The binder covers a patch of a bacterial mRNA interferase where a tryptophan and a proline offer nonpolar surface among many lysines and arginines. It also holds the target's N-terminal segment against its helix and last strand.

Target sequence: MKMKSDEPAEVRRGDILWINCDPSVGAEPRKTRTCLVVSNDLANRFGQAVTVIPTQRYSAERARRAYMVDLRGPRSDLPSARVANASMIMTYDRSRIAARAGRVSRETLRAVDSALALHLGIEAAREAG

Starting minibinder, 63 residues: MDKVLKQVMRMLDEFKKQGFDIEILSIESDDDNITQVDLYNGNIVVFDYDDEKDTLTPFLIKA

Co-folded model of the target and the binder:
Amino acid sequence: MKMKSDEPAEVRRGDILWINCDPSVGAEPRKTRTCLVVSNDLANRFGQAVTVIPTQRYSAERARRAYMVDLRGPRSDLPSARVANASMIMTYDRSRIAARAGRVSRETLRAVDSALALHLGIEAAREAG
Amino acid sequence: MDKVLKQVMRMLDEFKKQGFDIEILSIESDDDNITQVDLYNGNIVVFDYDDEKDTLTPFLIKA
């Protein structure tokens, strides 16, 4: 029964990170939460900030939402069943990154791309459905 | 005390026996199966509960 303390050496698109989201207001994520990295790897390598979407506990109700992406799967590297909320895009300073929690598959990232495009009104949402 | 909180407290006690500095400042659980434990030394332990597997995974975050 060991405590995990895997501080990330590198941050990559598709990583699930524990991020200190406080202080926050309103519907913003609170406390230290798992978040999925969606910024590109050039920005991740050289930037001072990381762009993420928060994860929430999986439920069938949540997974029905167009902006919610089911992160479960046989190739999922996560400690628990989660969905990602693509409607809550946040950019955080790197100092808020606390630990690595896991990583999602490339297939899951493609679903996240579609959800982000839909939320942001980007014309690439041609697979809306 | 609910089931998940009992498991959190048991794990914290075990970590204390292993020599970790566990002096609890606050504990907050939410409906996302995350429990955050703030310690007086500034460290945080977050617990991720999977209700399908009934597993609790701790993560230490140092100040």
């Amino acid at each position: 029964m060991k405590m995990k303390s895997d501080e990330p050496a590198e941050v990559r698109r598709g990583d699930i990170l524990w991020i200190n989201c406080d202080p926050s207001v309103g519907a913003e994520p609170r406390k230290t939460r798992t978040c999925l990295v969606v910024s590109n790897d050039l920005a991740n390598r050289f930037g001072q900030a990381v762009t993420v979407i928060p994860t929430q506990r999986y439920s069938a109700e949540r997974a029905r939402r167009a902006y919610m992406v089911d992160l479960r799967g046989p190739r999922s590297d996560l400690p628990s069943a989660r969905v990602a909320n693509a409607s809550m895009i946040m950019t955080y300073d790197r100092s808020r990154i606390a630990a690595r929690a896991g990583r999602v598959s490339r297939e899951t990232l493609r679903a996240v791309d579609s959800a982000l495009a839909l939320h942001l009104g980007i014309e690439a949402a041609r697979e809306a459905g | 005390m609910d089931k998940v909180l009992k498991q959190v407290m048991r794990m914290l006690d075990e970590f204390k026996k292993q020599g970790f500095d566990i002096e609890i400042l606050s504990i907050e659980s939410d409906d996302d199966n995350i429990t955050q434990v703030d310690l007086y030394n500034g460290n945080i332990v977050v617990f991720d509960y999977d209700d399908e597997k009934d597993t609790l995974t701790p993560f230490l975050i140092k100040a």

Every structure and every effect on binding described here is computed, not measured.

## Round 1

Will D32Y, I44H, D50M and T57W let the binder engage the target more strongly? No, far less strongly, the prediction says. In the starting design, binder D32 forms a salt bridge with target R62, D50 rests on target S80, and T57 meets target K4 and P79, while I44 has no regular partner. The variant cannot be placed reliably, perhaps because it gives up two acids facing a basic surface.

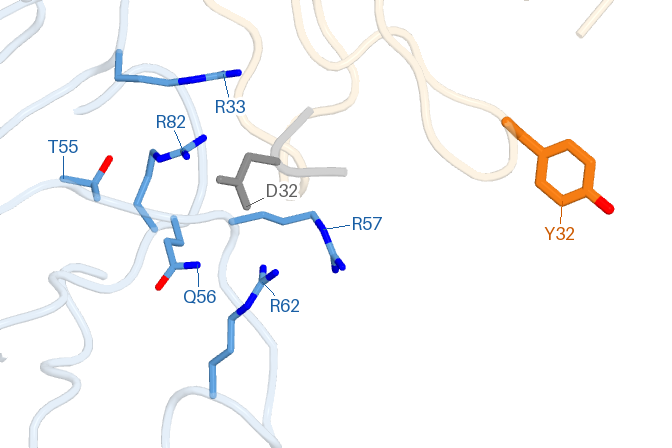
D32Y overlaid on the earlier pose, with the old side chain gray, the new one orange, and target residues including R57, R62 and R82 blue. Throughout, dashed lines are the polar contacts of just the one model drawn; the text counts only contacts that most of the models share.

## Round 2

What is the predicted consequence of E14D, F15E, D51W and L60M? Probably weaker engagement. Binder F15 and L60 both lie against target M3, whereas E14 and D51 only graze the target. No dependable arrangement emerges for the variant; putting a charge in place of the F15 ring may disturb that nonpolar contact.

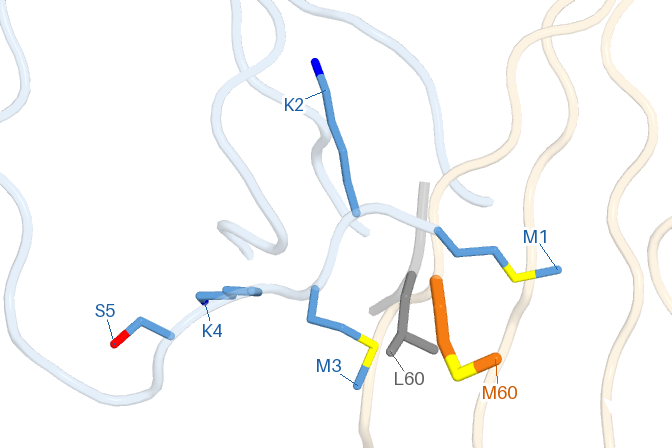
L60M beside target residues M1 through S5.

## Round 3

Would P58A and F59W help or hurt the interaction? They are predicted to help greatly, and this variant becomes the current lead. Binder W59 keeps the phenylalanine's contacts with target K4, W18, P79 and A101 and adds a hydrogen bond to the backbone of target R100, plausibly through the ring NH that phenylalanine lacks. Binder A58 loses contact with target M3 but retains the backbone bond to target K4. Neither substitution is tested alone.

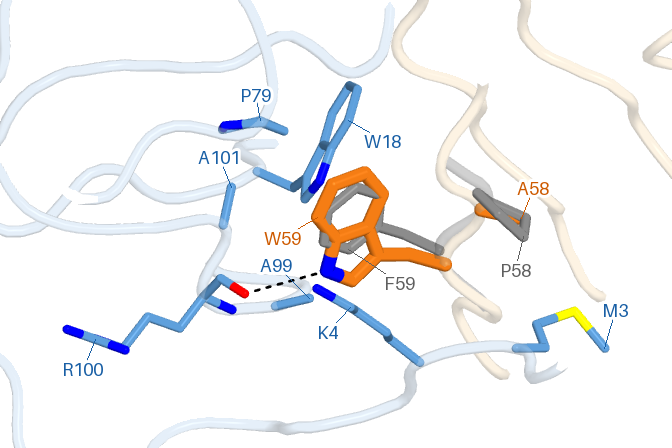
F59W and P58A with target K4, W18, P79 and R100.

## Round 4

Do F20Y, D31E, D32P and D51E compromise recognition of the target? Yes, predicted recognition suffers badly, and the binder's placement becomes uncertain. In the current lead, D32 pairs with target R33 and R62 and hydrogen-bonds to target R57 and R82. Proline removes the charge and constrains the loop, which could dismantle this network.

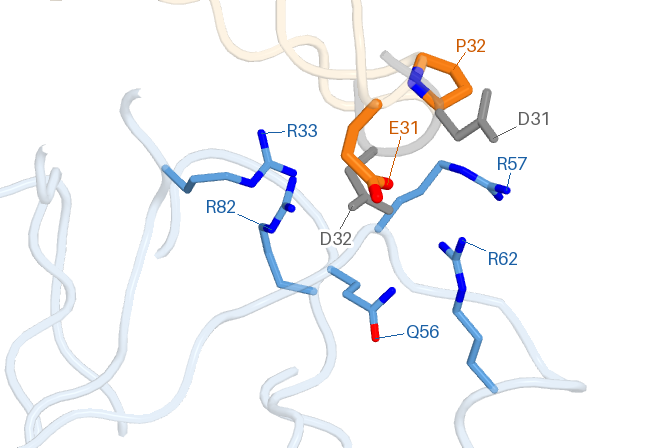
D32P and D31E overlaid on the earlier pose, near target R33, R57, R62 and R82.

## Round 5

Is the variant with M11N, F15Y, F20L and V46D a gain or a loss for binding? Seemingly a large loss, with no trustworthy modelled complex. Binder V46 sits against target W18 and T32, where burying an aspartate would probably be costly. The other three substitutions alter side chains that cradle the target's first three residues, so the cause may be shared.

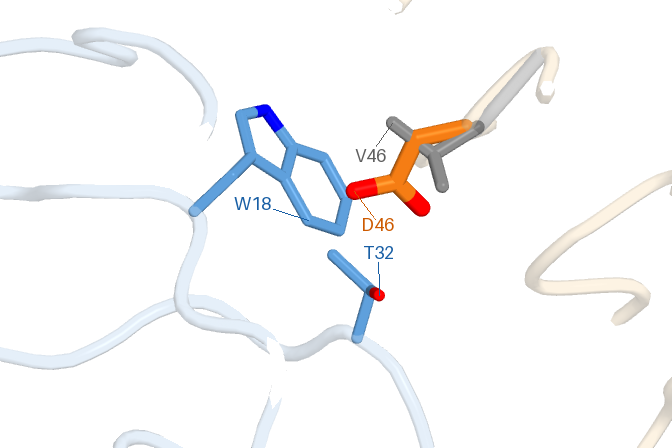
V46D overlaid on the earlier pose, beside target W18 and T32.

## Round 6

Do D31E and L60Y weaken or strengthen binding? They strengthen it in the prediction, and both join the current lead. Binder E31 keeps the backbone bond to target R57, and Y60 keeps the one to target K4 while losing contact with target M3. Elsewhere, binder D32, I34 and I44 gain contacts with target R57, R82 and T32, respectively, although the hold on the target's N-terminus loosens. The benefit may come from a shift in seating.

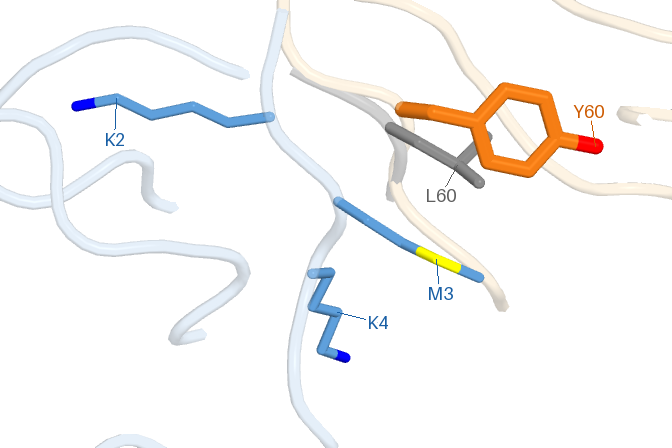
L60Y alongside target K2, M3 and K4.

## Round 7

Will K3R and D30N let the binder engage more strongly? No, modelled engagement is weaker. Binder position 3 has no lasting contact either way, but D30 forms a salt bridge with target R33, which neutral asparagine only brushes. The lost charge pair is the likeliest cause.

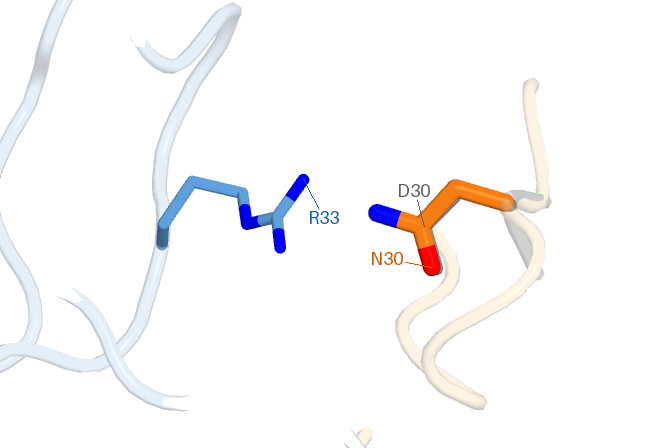
D30N next to target R33.

## Round 8

What should Q36Y and Y60I do to target engagement? The prediction is much weaker engagement. Binder Y36 preserves the glutamine's hydrogen bond to the backbone of target T32, but I60 loses the backbone pairing with target K4. Binder E28 also loses its salt bridge to target R30. Either a displaced last strand or crowding by the new ring could be responsible.

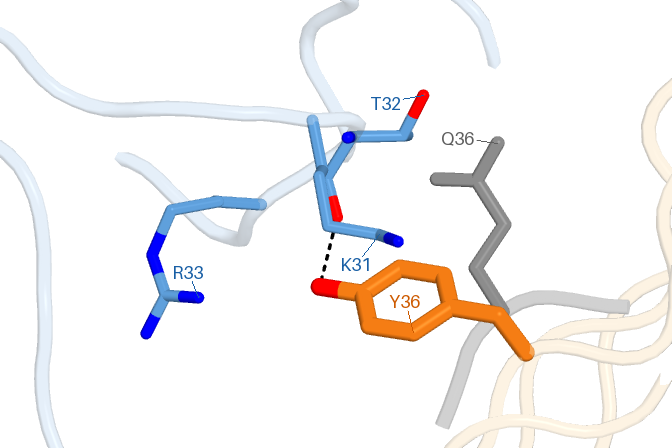
Q36Y against target K31, T32 and R33.

## Round 9

Would Q18L and K62I help or hurt? They are expected to hurt considerably. Binder L18 gains a contact with target M3, position 62 still has no firm partner, and binder E28 stops resting against target K31. These small changes do not explain so large a decline.

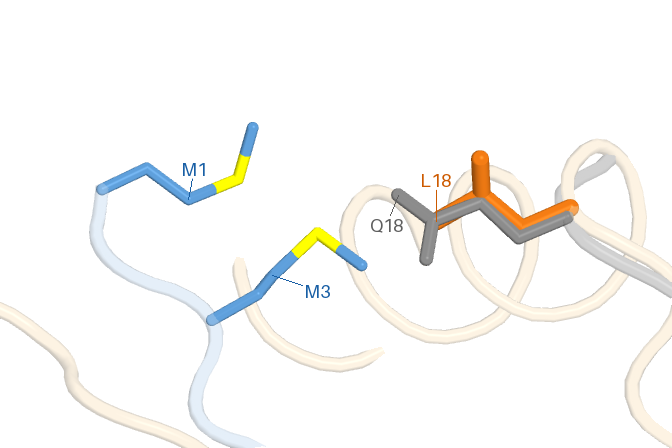
Q18L near target M1 and M3.

## Round 10

Do L12A, D30N, D32P and N33D compromise recognition? Yes, severely, and the prediction settles on no clear complex. Binder D30 and D32 supply salt bridges to target R33 and, for D32, R62, while N33 leans on target R57. A new acid at 33 apparently cannot make up for their removal. Shortening binder L12, which has no stable target contact, might also loosen the fold.

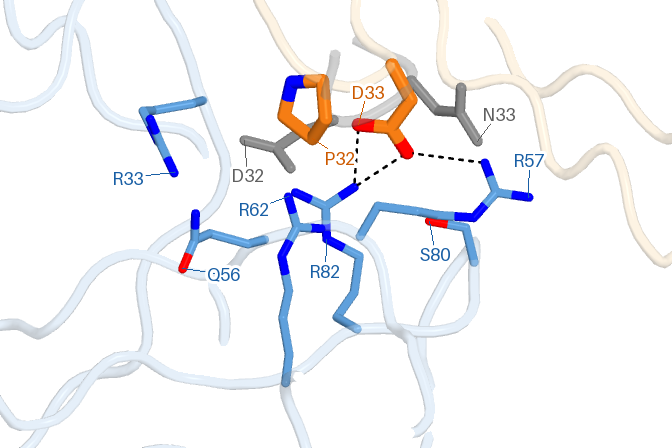
D32P and N33D among target R33, R57, R62 and R82.

## Round 11

Are Q36S and K62Q a gain or a loss? Seemingly a loss in predicted binding. Serine appears too short to reproduce binder Q36's hydrogen bond to the backbone of target T32, and position 62 stays unengaged. Binder Y60 also loses its backbone bond to target K4, although binder D38 gains a salt bridge with target K31.

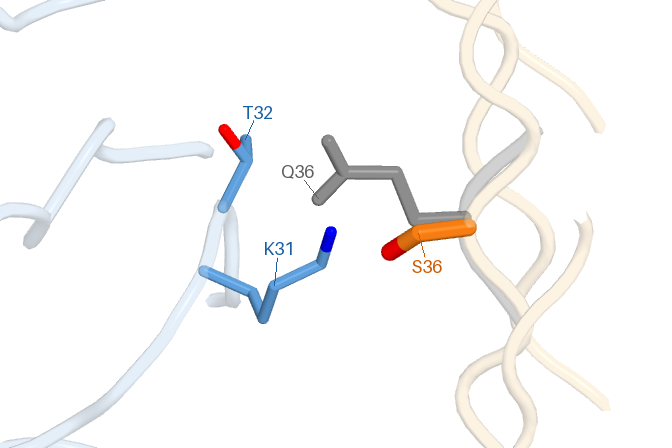
Q36S beside target K31 and T32.

## Round 12

Do Q18E, F20Y, N43D and A58P weaken or strengthen binding? They weaken computed binding sharply. Of these four positions, only A58 holds the target consistently in the current lead, through a backbone bond now made to target K2. Proline lacks a backbone NH and merely skims target M1. Yet proline here bonds to target K4 in the starting design, so it may not be the whole explanation.

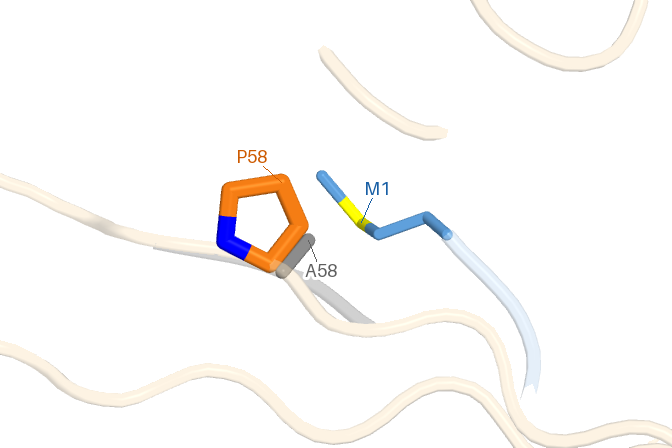
A58P near target M1.

## Round 13

Will E14W, F15R, Q18M and E52D let the binder engage more strongly? No, less strongly, as modelled. Binder E14 and E52 lose glancing contacts, and positions 15 and 18 have no persistent partner before or after. The contacts offer little explanation.

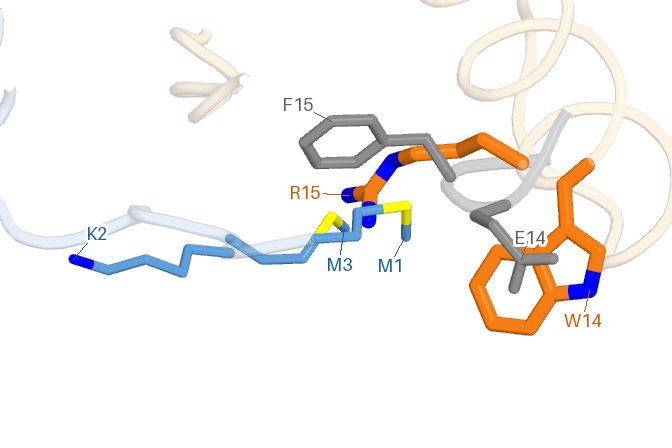
F15R and E14W with target M1, K2 and M3.

## Round 14

What is the expected effect of E14R, F15A, E52D and Y60F? Probably weaker engagement. Binder F60 settles against target M3 but lacks the tyrosine's backbone bond to target K4, and binder A58 loses its bond to target K2. The other three positions make faint contact at most, so poorer strand pairing is a plausible cause.

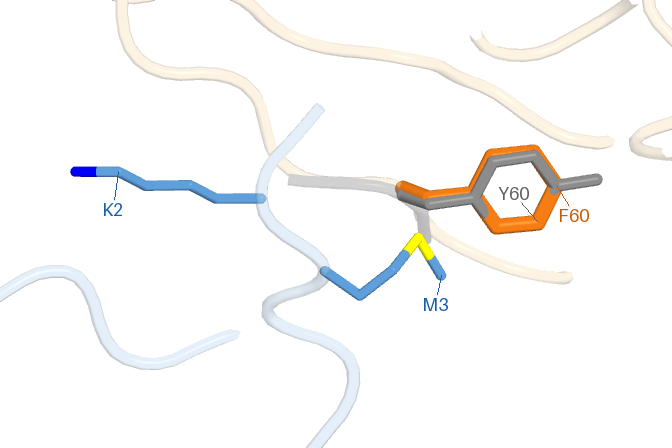
Y60F beside target K2 and M3.

## Round 15

Would F20W and E23T help or hurt the predicted interaction? Neither, really, so the current lead stands. The larger binder W20 reaches target M3, while position 23 remains uninvolved. Added packing on the target's N-terminus may be offset by the loss of binder A58's backbone bond to target K2.

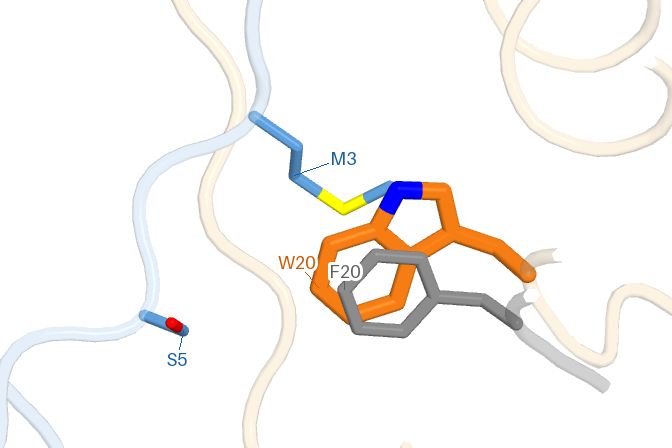
F20W near target M3 and S5.

## Round 16

Do E14K, V46A, E52A and K62L compromise recognition? Yes, computed recognition falls steeply, leaving no reliable binding position. Only binder V46 has substantial contacts beforehand, with target W18 and T32. Alanine may leave a gap there, consistent with a need for nonpolar bulk that aspartate also fails to meet in round 5.

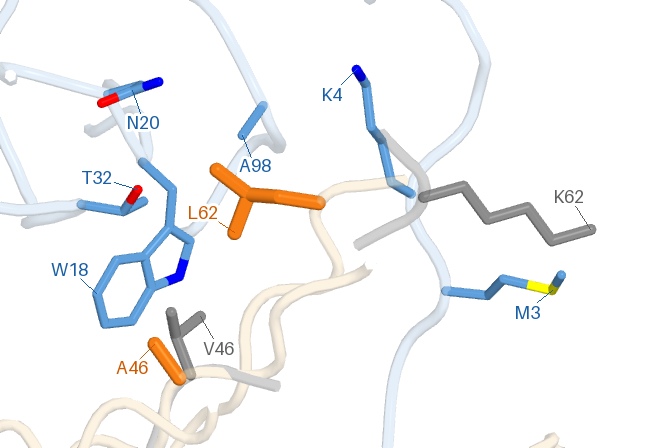
V46A and K62L overlaid on the earlier pose, with target residues including W18, T32 and A98.

## Round 17

Do F15Y, I34D, D50V and K62F amount to a gain or a loss? Seemingly a heavy loss, with no convincing predicted complex. Binder I34 nestles against target W18, R33 and R82. Despite the nearby arginines, aspartate is probably a poor replacement for hydrocarbon against the tryptophan. Changing binder D50, which touches target S80, may contribute.

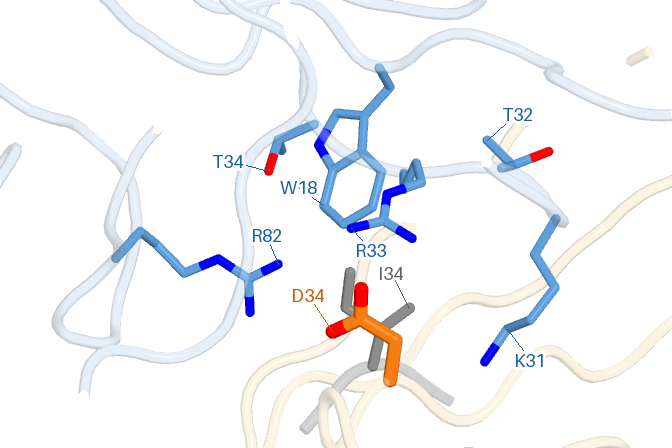
I34D among target W18, R33 and R82.

## Round 18

Do Q36N and K62W weaken or strengthen binding? Neither; predicted binding is steady, and the pair is not kept. Binder N36 still contacts target K31 and bonds to the backbone of target T32, suggesting that a shorter amide can do what serine cannot. Binder W62 just grazes target S5.

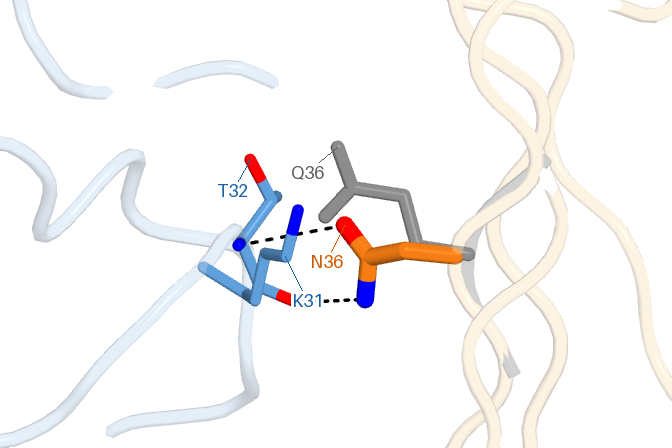
Q36N against target K31 and T32.

## Round 19

Will K3R, L5Q, F20W and D48L let the binder engage more strongly? Yes, more strongly in the prediction, and all four enter the current lead. Binder L48 gives up the aspartate's hydrogen bond to target S80 and salt bridge to target R82, but packs against both, as well as target W18 and P79. Binder W20 reaches target M3, while R3 and Q5 make no sustained contact. Since F20W brings no net gain alongside E23T in round 15, leucine's fit to a partly nonpolar site is an attractive explanation, though it is not isolated.

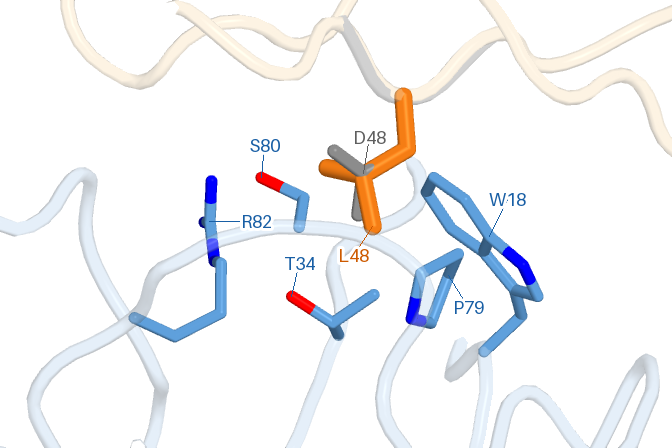
D48L among target W18, P79, S80 and R82.

## What does this target want from a binder?

The best design overall comes from round 19 and is predicted to bind far better than the start. It carries K3R, L5Q, F20W, D31E, D48L, P58A, F59W and L60Y.

Final sequence: MDRVQKQVMRMLDEFKKQGWDIEILSIESDEDNITQVDLYNGNIVVFLYDDEKDTLTAWYIKA

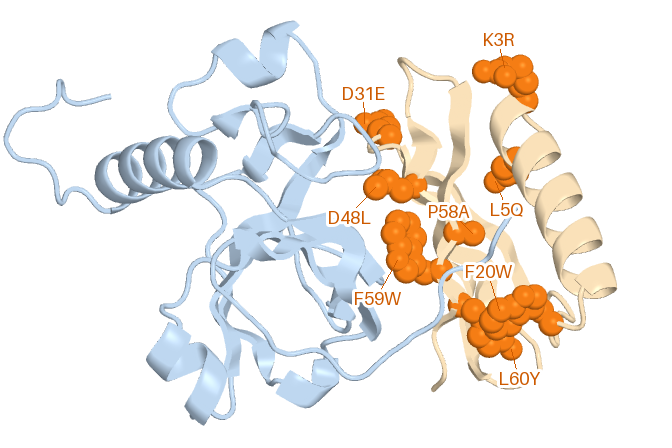
The final complex, with the target pale blue, the binder pale orange, and side chains that differ from the start as orange spheres.

The predictions favor nonpolar cover for target W18, supplied by binder I34, V46, L48, W59 and I61, with W59 also bonding to the backbone of target R100. Beside this center, they favor acids at binder positions 28, 30 and 32, facing target R30, K31, R33 and R62. An amide at binder position 36, either glutamine or asparagine, suits the backbone of target T32.

Along the target's N-terminus, the favored design pairs the backbone of binder A58 and Y60 with target K4, while the rings of binder F15, W20 and Y60 gather around target M3.

The predictions argue against aspartate at binder position 34 or 46, alanine at 46, serine at 36, removal of the acid at 30 or 32, and changes that break the strand pairing at 60. Because every round combines substitutions, these preferences for individual positions remain inferences.